# Side-chain swaps in a nanobody designed against an archaeal HypC-family chaperone

The target was an archaeal hydrogenase formation chaperone of the HypC/HybG/HupF family.

Target sequence: MCLGIPARVVAVRGKQAVLDLRGREVVADASAVSVSPGDYVLAYSGLIVQVLSREEAEETLALLDQVERAAPVTQ

Starting nanobody, numbered sequentially along its chain: DVQLQESGGGLVQAGGSLRLSCAASGSTIGDYVAGWWRQAPGKEREFVARIVWGDNIKLADSVKGRFTISIDSAENTLALQMNRLKPEDTAVYYCFANFWLQYWGQGTQVTVSS

Co-folded model of the target and the binder:
Amino acid sequence: MCLGIPARVVAVRGKQAVLDLRGREVVADASAVSVSPGDYVLAYSGLIVQVLSREEAEETLALLDQVERAAPVTQ
Amino acid sequence: DVQLQESGGGLVQAGGSLRLSCAASGSTIGDYVAGWWRQAPGKEREFVARIVWGDNIKLADSVKGRFTISIDSAENTLALQMNRLKPEDTAVYYCFANFWLQYWGQGTQVTVSS
């Protein structure tokens, strides 16, 4: 199982949300869990499956930043 | 899959206006985070604007009050109305559409003469 990349919920409408996924905004399915703007979440294949605490999200993002420093990907 | 084609670029004097259009095929543009990036010669791409759900809009600070973004659902097109253009707005403008994958158009040149 791959490490999930935390995304920040930007906006919510009905069963959809806009996520900020490492600087890229995407639409995701929010039908499985309740989310609010400002939440950090994990999503797989466009489905939000879990809400993270701010602490959990910040720890994971810090780890991912260490991994990505040597070879950043543009997109 | 999704294909995007820009149009509406050209040469315009400072203070003028242009309207860019981005025609989508292969999917409904309104289902995506759709928007515009631009790239001036020798610079990295710069975010301009995006819209989701037809009415949730984000604009770069440099274009607020001058640019308007919208979707025409009937024509399945994304539009960027650019008013009070400045020479600094000179760039190739690219439309994009994001869901889980990101799609880009080929770009349209906008040149603003002083």
């Amino acid at each position: 199982m791959c490490l999930g990349i935390p995304a920040r919920v930007v906006a919510v409408r009905g069963k959809q949300a806009v996520l900020d996924l490492r600087g890229r905004e995407v639409v995701a399915d929010a039908s499985a869990v309740s989310v609010s703007p400002g939440d950090y979440v994990l999503a797989y294949s466009g489905l939000i499956v879990q809400v993270l605490s701010r602490e959990e999200a910040e720890e994971t993002l810090a780890l991912l930043d260490q991994v990505e420093r040597a070879a950043p990907v543009t997109q | 899959d999704v294909q995007l084609q820009e149009s509406g670029g050209g040469l315009v004097q400072a203070g003028g206006s242009l309207r860019l259009s981005c025609a989508a095929s292969g999917s409904t543009i309104g289902d995506y985070v759709a928007g515009w990036w631009r790239q001036a010669p020798g610079k990295e791409r710069e975010f301009v604007a995006r819209i989701v759900w037809g009415d949730n809009i984000k604009l770069a600070d440099s274009v607020k009050g001058r640019f308007t973004i919208s979707i025409d659902s009937a024509e399945n097109t994304l539009a960027l109305q650019m008013n009070r253009l400045k020479p600094e707005d000179t760039a190739v403008y690219y439309c994009f559409a994001n869901f889980w994958l990101q799609y880009w158009g080929q770009g349209t040149q906008v040149t603003v003469s002083s």

All structures and effects on binding described here came from computation rather than experiment.

## Trial 1: D55Q

Asp55, in the binder's CDR2, formed a salt bridge with target Arg13. Under D55Q, predicted binding was worse, and the starting design was retained. The variant could not be placed reliably on the target. Glutamine can hydrogen-bond but carries no charge, so the lost attraction to Arg13 was the likely cause.

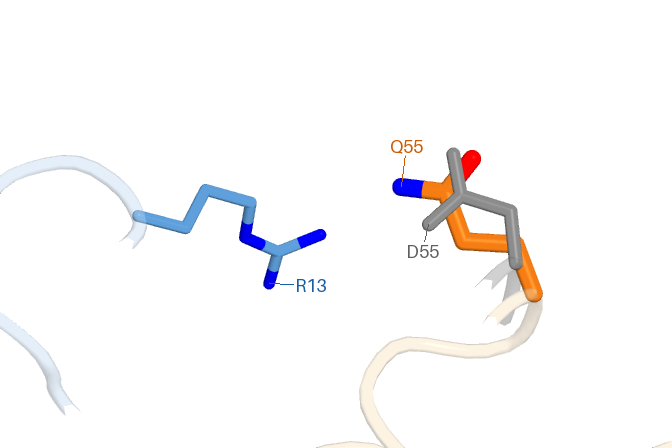
D55Q beside target Arg13, with the old side chain in gray, the new one in orange and the target in blue. Throughout, dashed lines are the polar contacts of just the one model drawn; the discussion ignores those that don't recur across predictions.

## Trial 2: G30A/Q102E

Binder Gly30 in CDR1 had no stable target contact, while Gln102 in CDR3 rested against target Arg24. Relative to the starting design, G30A/Q102E seemed to leave predicted complex formation unaffected, and it was not kept. Ala30 made no lasting contact, and Glu102 only grazed Arg24 despite their opposite charges.

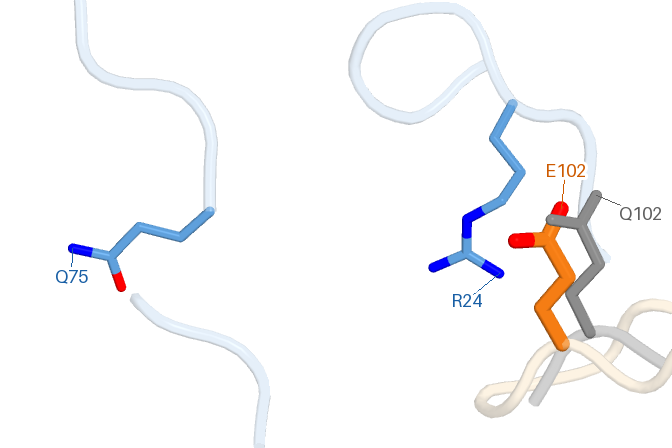
Q102E with target Arg24 and Gln75.

## Trial 3: W100N

Trp100 in CDR3 lay against target Val26, Ala43, Ser45 and Gly46, and its backbone hydrogen-bonded to target Arg24. As far as modelled binding went, W100N was neutral, and tryptophan stayed. Asn100 hydrogen-bonded to the backbone of Gly46, which may have offset the lost packing.

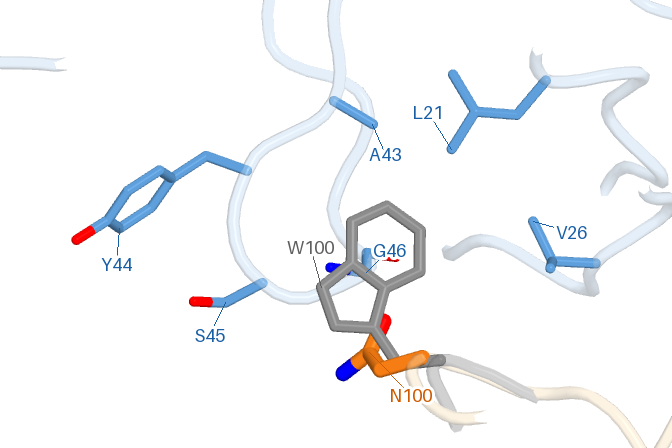
W100N with target Leu21, Val26 and Ala43 through Gly46.

## Trial 4: V52D

Val52 in CDR2 made a hydrophobic contact with target Val18. For binding to the target, V52D was predicted to be strongly detrimental, and it was discarded. No dependable complex emerged, probably because burying a carboxylate against valine strips away its water without supplying a polar partner.

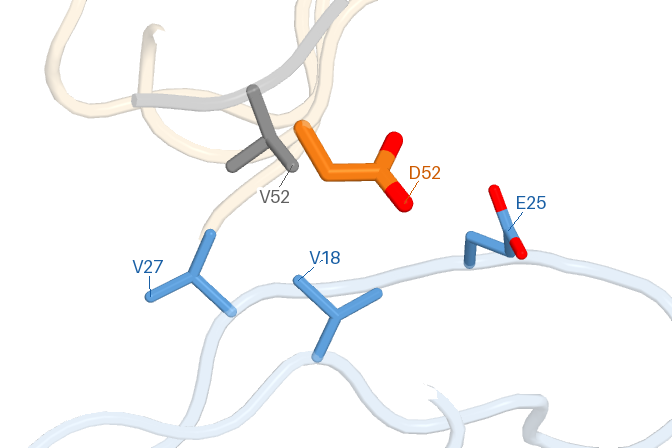
V52D laid onto the earlier pose, with target Val18, Glu25 and Val27.

## Trial 5: R50N/Q102T

Arg50 in CDR2 formed a salt bridge with target Glu25, and binder Gln102 contacted target Arg24. Computed binding after R50N/Q102T was sharply reduced, and neither swap was kept. The binder's position became uncertain. Removing the positive charge, shortening residue 102, or both could have been responsible.

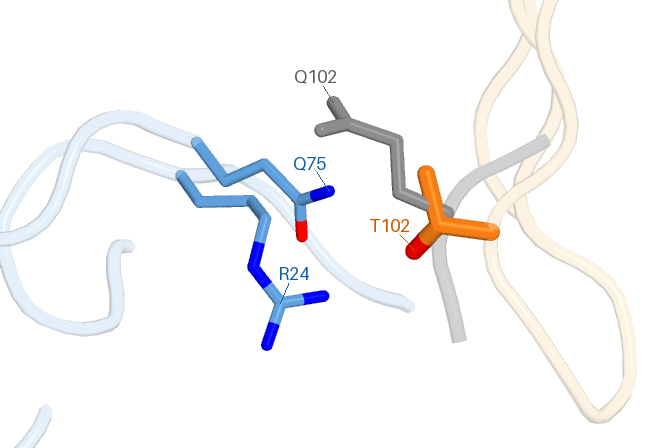
Q102T laid onto the earlier pose, with target Arg24 and Gln75.

## Trial 6: V33M/W100S

Val33 in CDR1 sat against target Glu25 and Val26, while binder Trp100 covered the patch around target Ala43. Under V33M/W100S, predicted binding was far worse, and the pair was dropped. No reliable pose was found. Methionine may have crowded the target strand, or serine may have failed to compensate for the lost ring as asparagine apparently had.

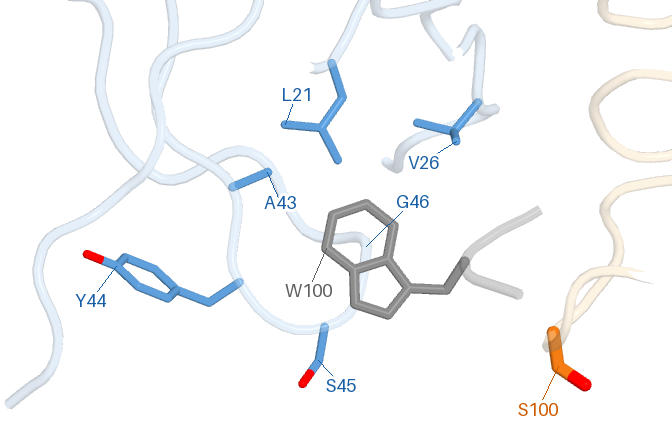
W100S laid onto the earlier pose, with target Leu21, Val26 and Ala43 through Gly46.

## Trial 7: F99R/L101P

In CDR3, Phe99 leaned on target Val27 and Leu101 brushed target Arg24. Relative to the best design so far, F99R/L101P appeared to leave modelled complex formation unaffected, so the starting design remained. Arg99 still contacted Val27, presumably through its aliphatic stem, and Pro101 had no steady partner. An aromatic ring at position 99 therefore seemed dispensable.

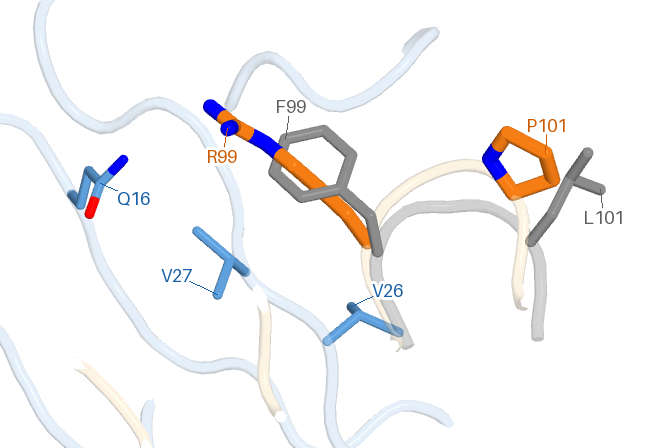
F99R/L101P with target Gln16, Val26 and Val27.

## Trial 8: Q102S

Binder Gln102, which lay against target Arg24, was changed alone. As far as predicted binding went, Q102S was highly detrimental, and it was rejected. The variant had no well-defined pose. Since glutamate had been tolerated, side-chain length may have mattered more than charge, although glutamate's faint contact suggested that packing on Arg24 was not the whole explanation.

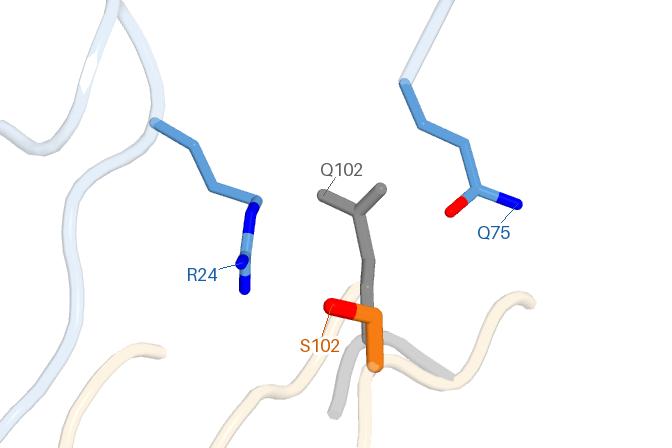
Q102S laid onto the earlier pose, with target Arg24 and Gln75.

## Trial 9: R50D/W53D

Binder Arg50 paired with target Glu25. Trp53, also in CDR2, spread over target Ala11, Val12, Arg13, Gln16, Ala17 and Val18 and hydrogen-bonded to Gln16. For computed binding, R50D/W53D was severely detrimental, and both original residues stayed. The complex could not be modelled with confidence. Asp50 plausibly repelled Glu25, and Asp53 lacked the indole's broad surface, but their effects were not separated.

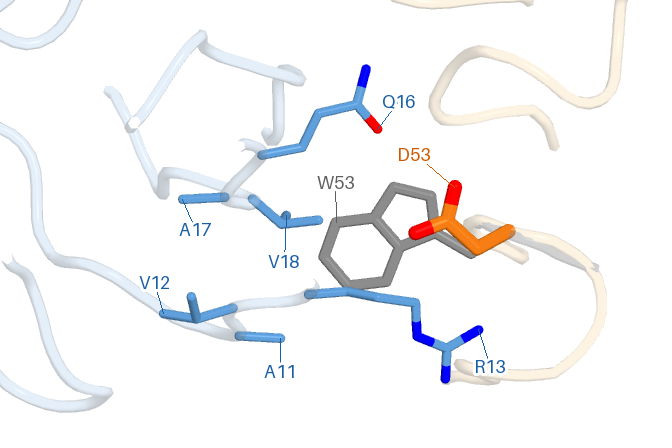
W53D laid onto the earlier pose, with target Ala11 through Arg13 and Gln16 through Val18.

## Trial 10: D31T/F99N

Asp31 in CDR1 lightly touched target Val27, against which binder Phe99 packed. Predicted binding after D31T/F99N was improved, and this became the best design so far. Thr31 remained marginal, while the backbone of Asn99 hydrogen-bonded to the backbone of Val27. The smaller residue may have let the main chains approach, though neither swap was tested alone.

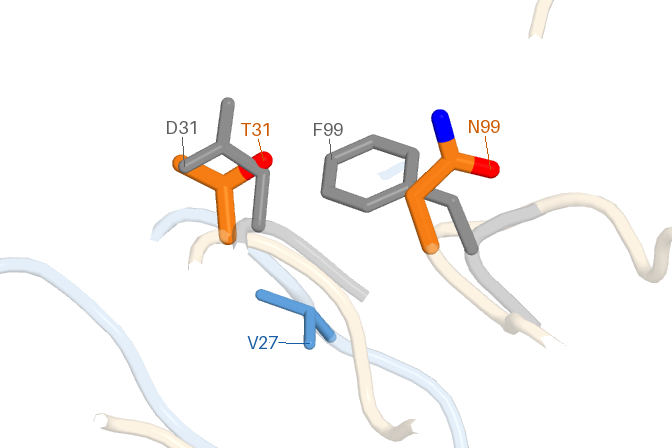
D31T/F99N with target Val27.

## Trial 11: G30S

Binder Gly30, which had no stable target contact, was replaced in the D31T/F99N design. Under G30S, modelled binding was better, and the swap was carried forward. Ser30 made no steady contact either, but binder Lys58 gained a salt bridge with target Glu25. The effect was presumably indirect, perhaps through the hydroxyl influencing CDR1's shape, since alanine had brought no gain alongside Q102E.

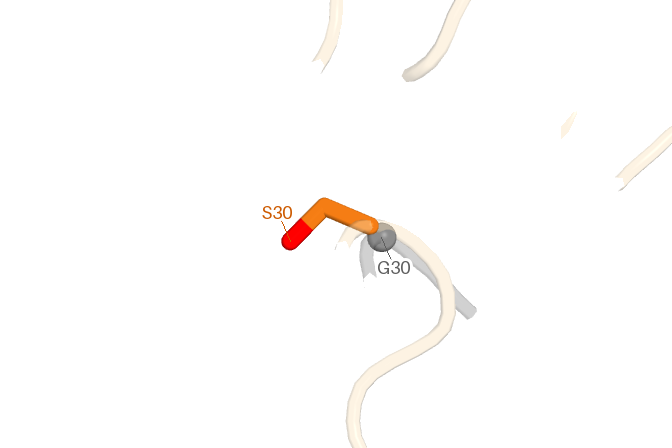
G30S, with no target residue near enough to be drawn.

## Trial 12: D55K

Binder Asp55 still paired with target Arg13. Relative to the best design so far, D55K was predicted to strongly disfavor complex formation, and it was discarded. No trustworthy pose resulted. Lysine probably added repulsion to the loss of the salt bridge, consistent with a larger penalty than neutral glutamine had incurred.

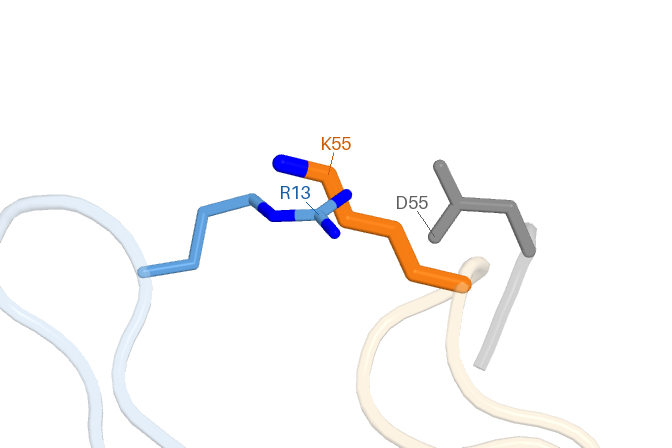
D55K laid onto the earlier pose, with target Arg13.

## Trial 13: Y32R/D55L

Tyr32 in CDR1 skimmed target Val27, and binder Asp55 bridged to target Arg13. As far as computed binding went, Y32R/D55L was very detrimental, and it was not retained. The binder's placement was unresolved. Losing the charge at position 55 was again a likely contributor, while the role of Arg32 remained unknown.

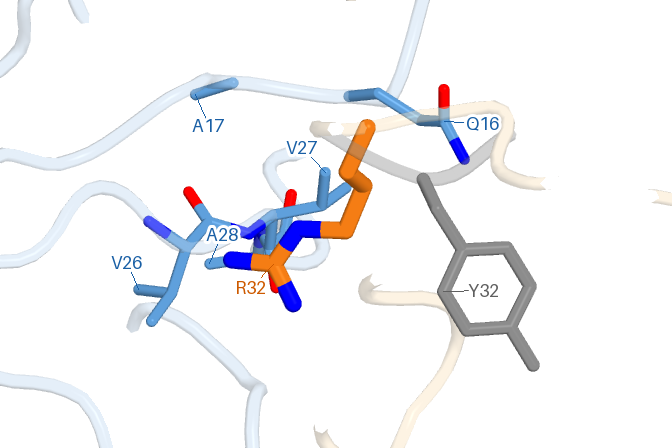
Y32R laid onto the earlier pose, with target Gln16, Ala17 and Val26 through Ala28.

## Trial 14: V33D/D55E

Binder Val33 now contacted target Val18, Glu25 and Val26, and Asp55 kept its bridge to target Arg13. For predicted binding, V33D/D55E was strongly detrimental, and the pair was dropped. No convincing complex formed in the model. Asp33 would have put a negative charge among valines and beside Glu25, although the extra length of Glu55 could also have hurt.

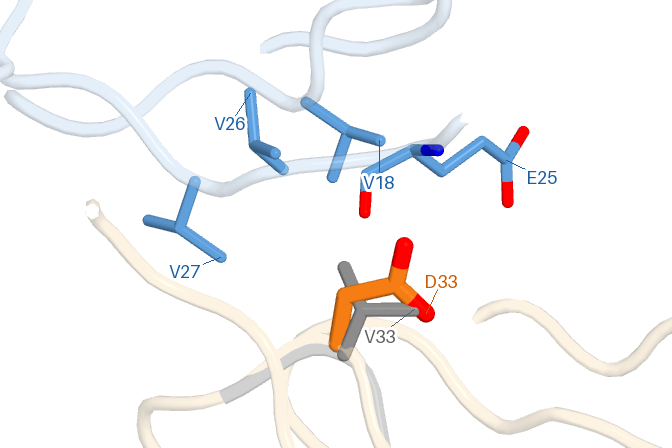
V33D laid onto the earlier pose, with target Val18, Glu25, Val26 and Val27.

## Trial 15: Y32I

Binder Tyr32 had only a glancing contact with target Val27. Modelled binding after Y32I was reduced, and tyrosine stayed. Ile32 touched Val27 just as lightly, and binder Asn98 gained contact with target Arg24. However, the binder lost the Asn99 backbone bond to Val27, along with the packing of Val33 on target Val18 and of Trp100 on target Ser45. The β-branched side chain may have shifted the neighboring loops.

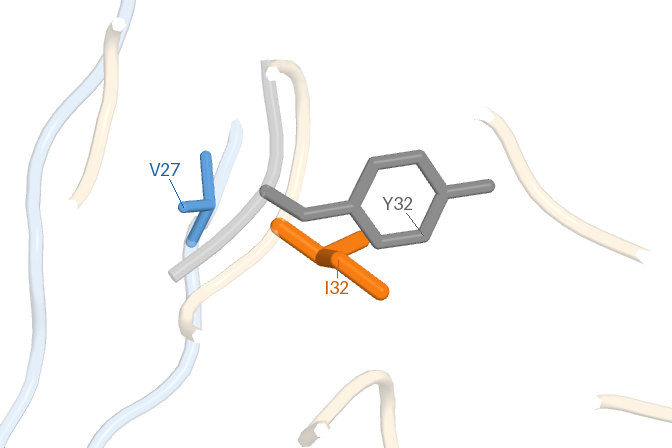
Y32I with target Val27.

## Trial 16: Y32M/V52F

Binder Tyr32 grazed target Val27, and binder Val52 rested on target Val18. Under Y32M/V52F, predicted binding was better, and both swaps were kept. Met32 stayed peripheral, whereas Phe52 reached target Val10 and Ala11 as well as Val18. Binder Trp53 lost its hydrogen bond to target Gln16, and Lys58 its bridge to target Glu25. Broader hydrophobic packing may have outweighed those losses, but a contribution from Met32 could not be excluded.

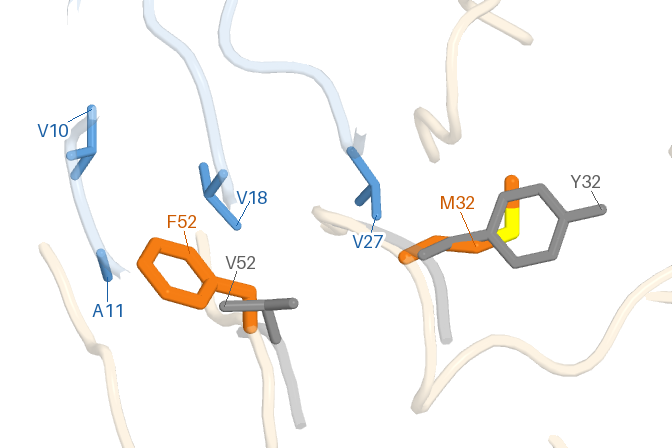
Y32M/V52F with target Val10, Ala11, Val18 and Val27.

## The G30S/D31T/Y32M/V52F/F99N design

The best design overall was: DVQLQESGGGLVQAGGSLRLSCAASGSTISTMVAGWWRQAPGKEREFVARIFWGDNIKLADSVKGRFTISIDSAENTLALQMNRLKPEDTAVYYCFANNWLQYWGQGTQVTVSS

It was predicted to bind far better than the starting nanobody, and its interface was modelled with confidence.

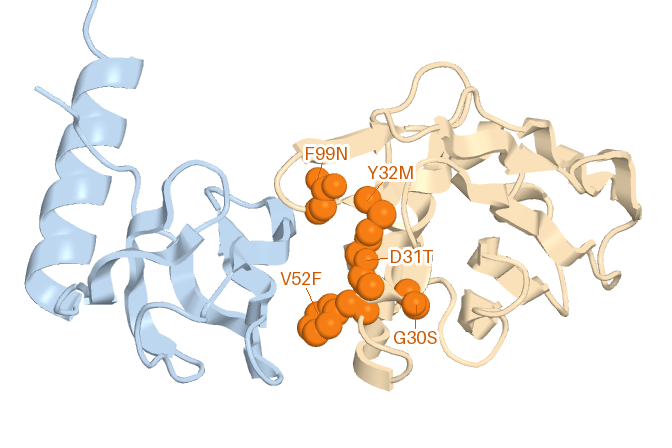
The whole final complex, with the target in pale blue, the binder in pale orange and side chains that differ from the start as orange spheres.

The predictions favored hydrophobic coverage of the target strands around Val18, supplied by a compact Val33 and aromatic Phe52 and Trp53 on the binder. They also favored complementary charges: binder Arg50 opposite target Glu25, and Asp55 near target Arg13, although that second bridge was not among the final model's main contacts.

In CDR3, the favored arrangement had Asn98 and Asn99 hydrogen-bonded to the target backbone at Glu25 and Val27, and a long polar residue at 102 beside target Arg24. Binder Trp100 covered target Leu21, Val26, Ala28, Ala43, Ser45 and Gly46, though asparagine was tolerated there. Serine was preferred at binder position 30 despite making no steady contact.

On the binder, the predictions disfavored aspartate at 52, a neutral or positive residue at 55, serine at 102 and isoleucine at 32. Replacing Val33, Arg50 or Trp53 also fared poorly, although that evidence came only from paired swaps.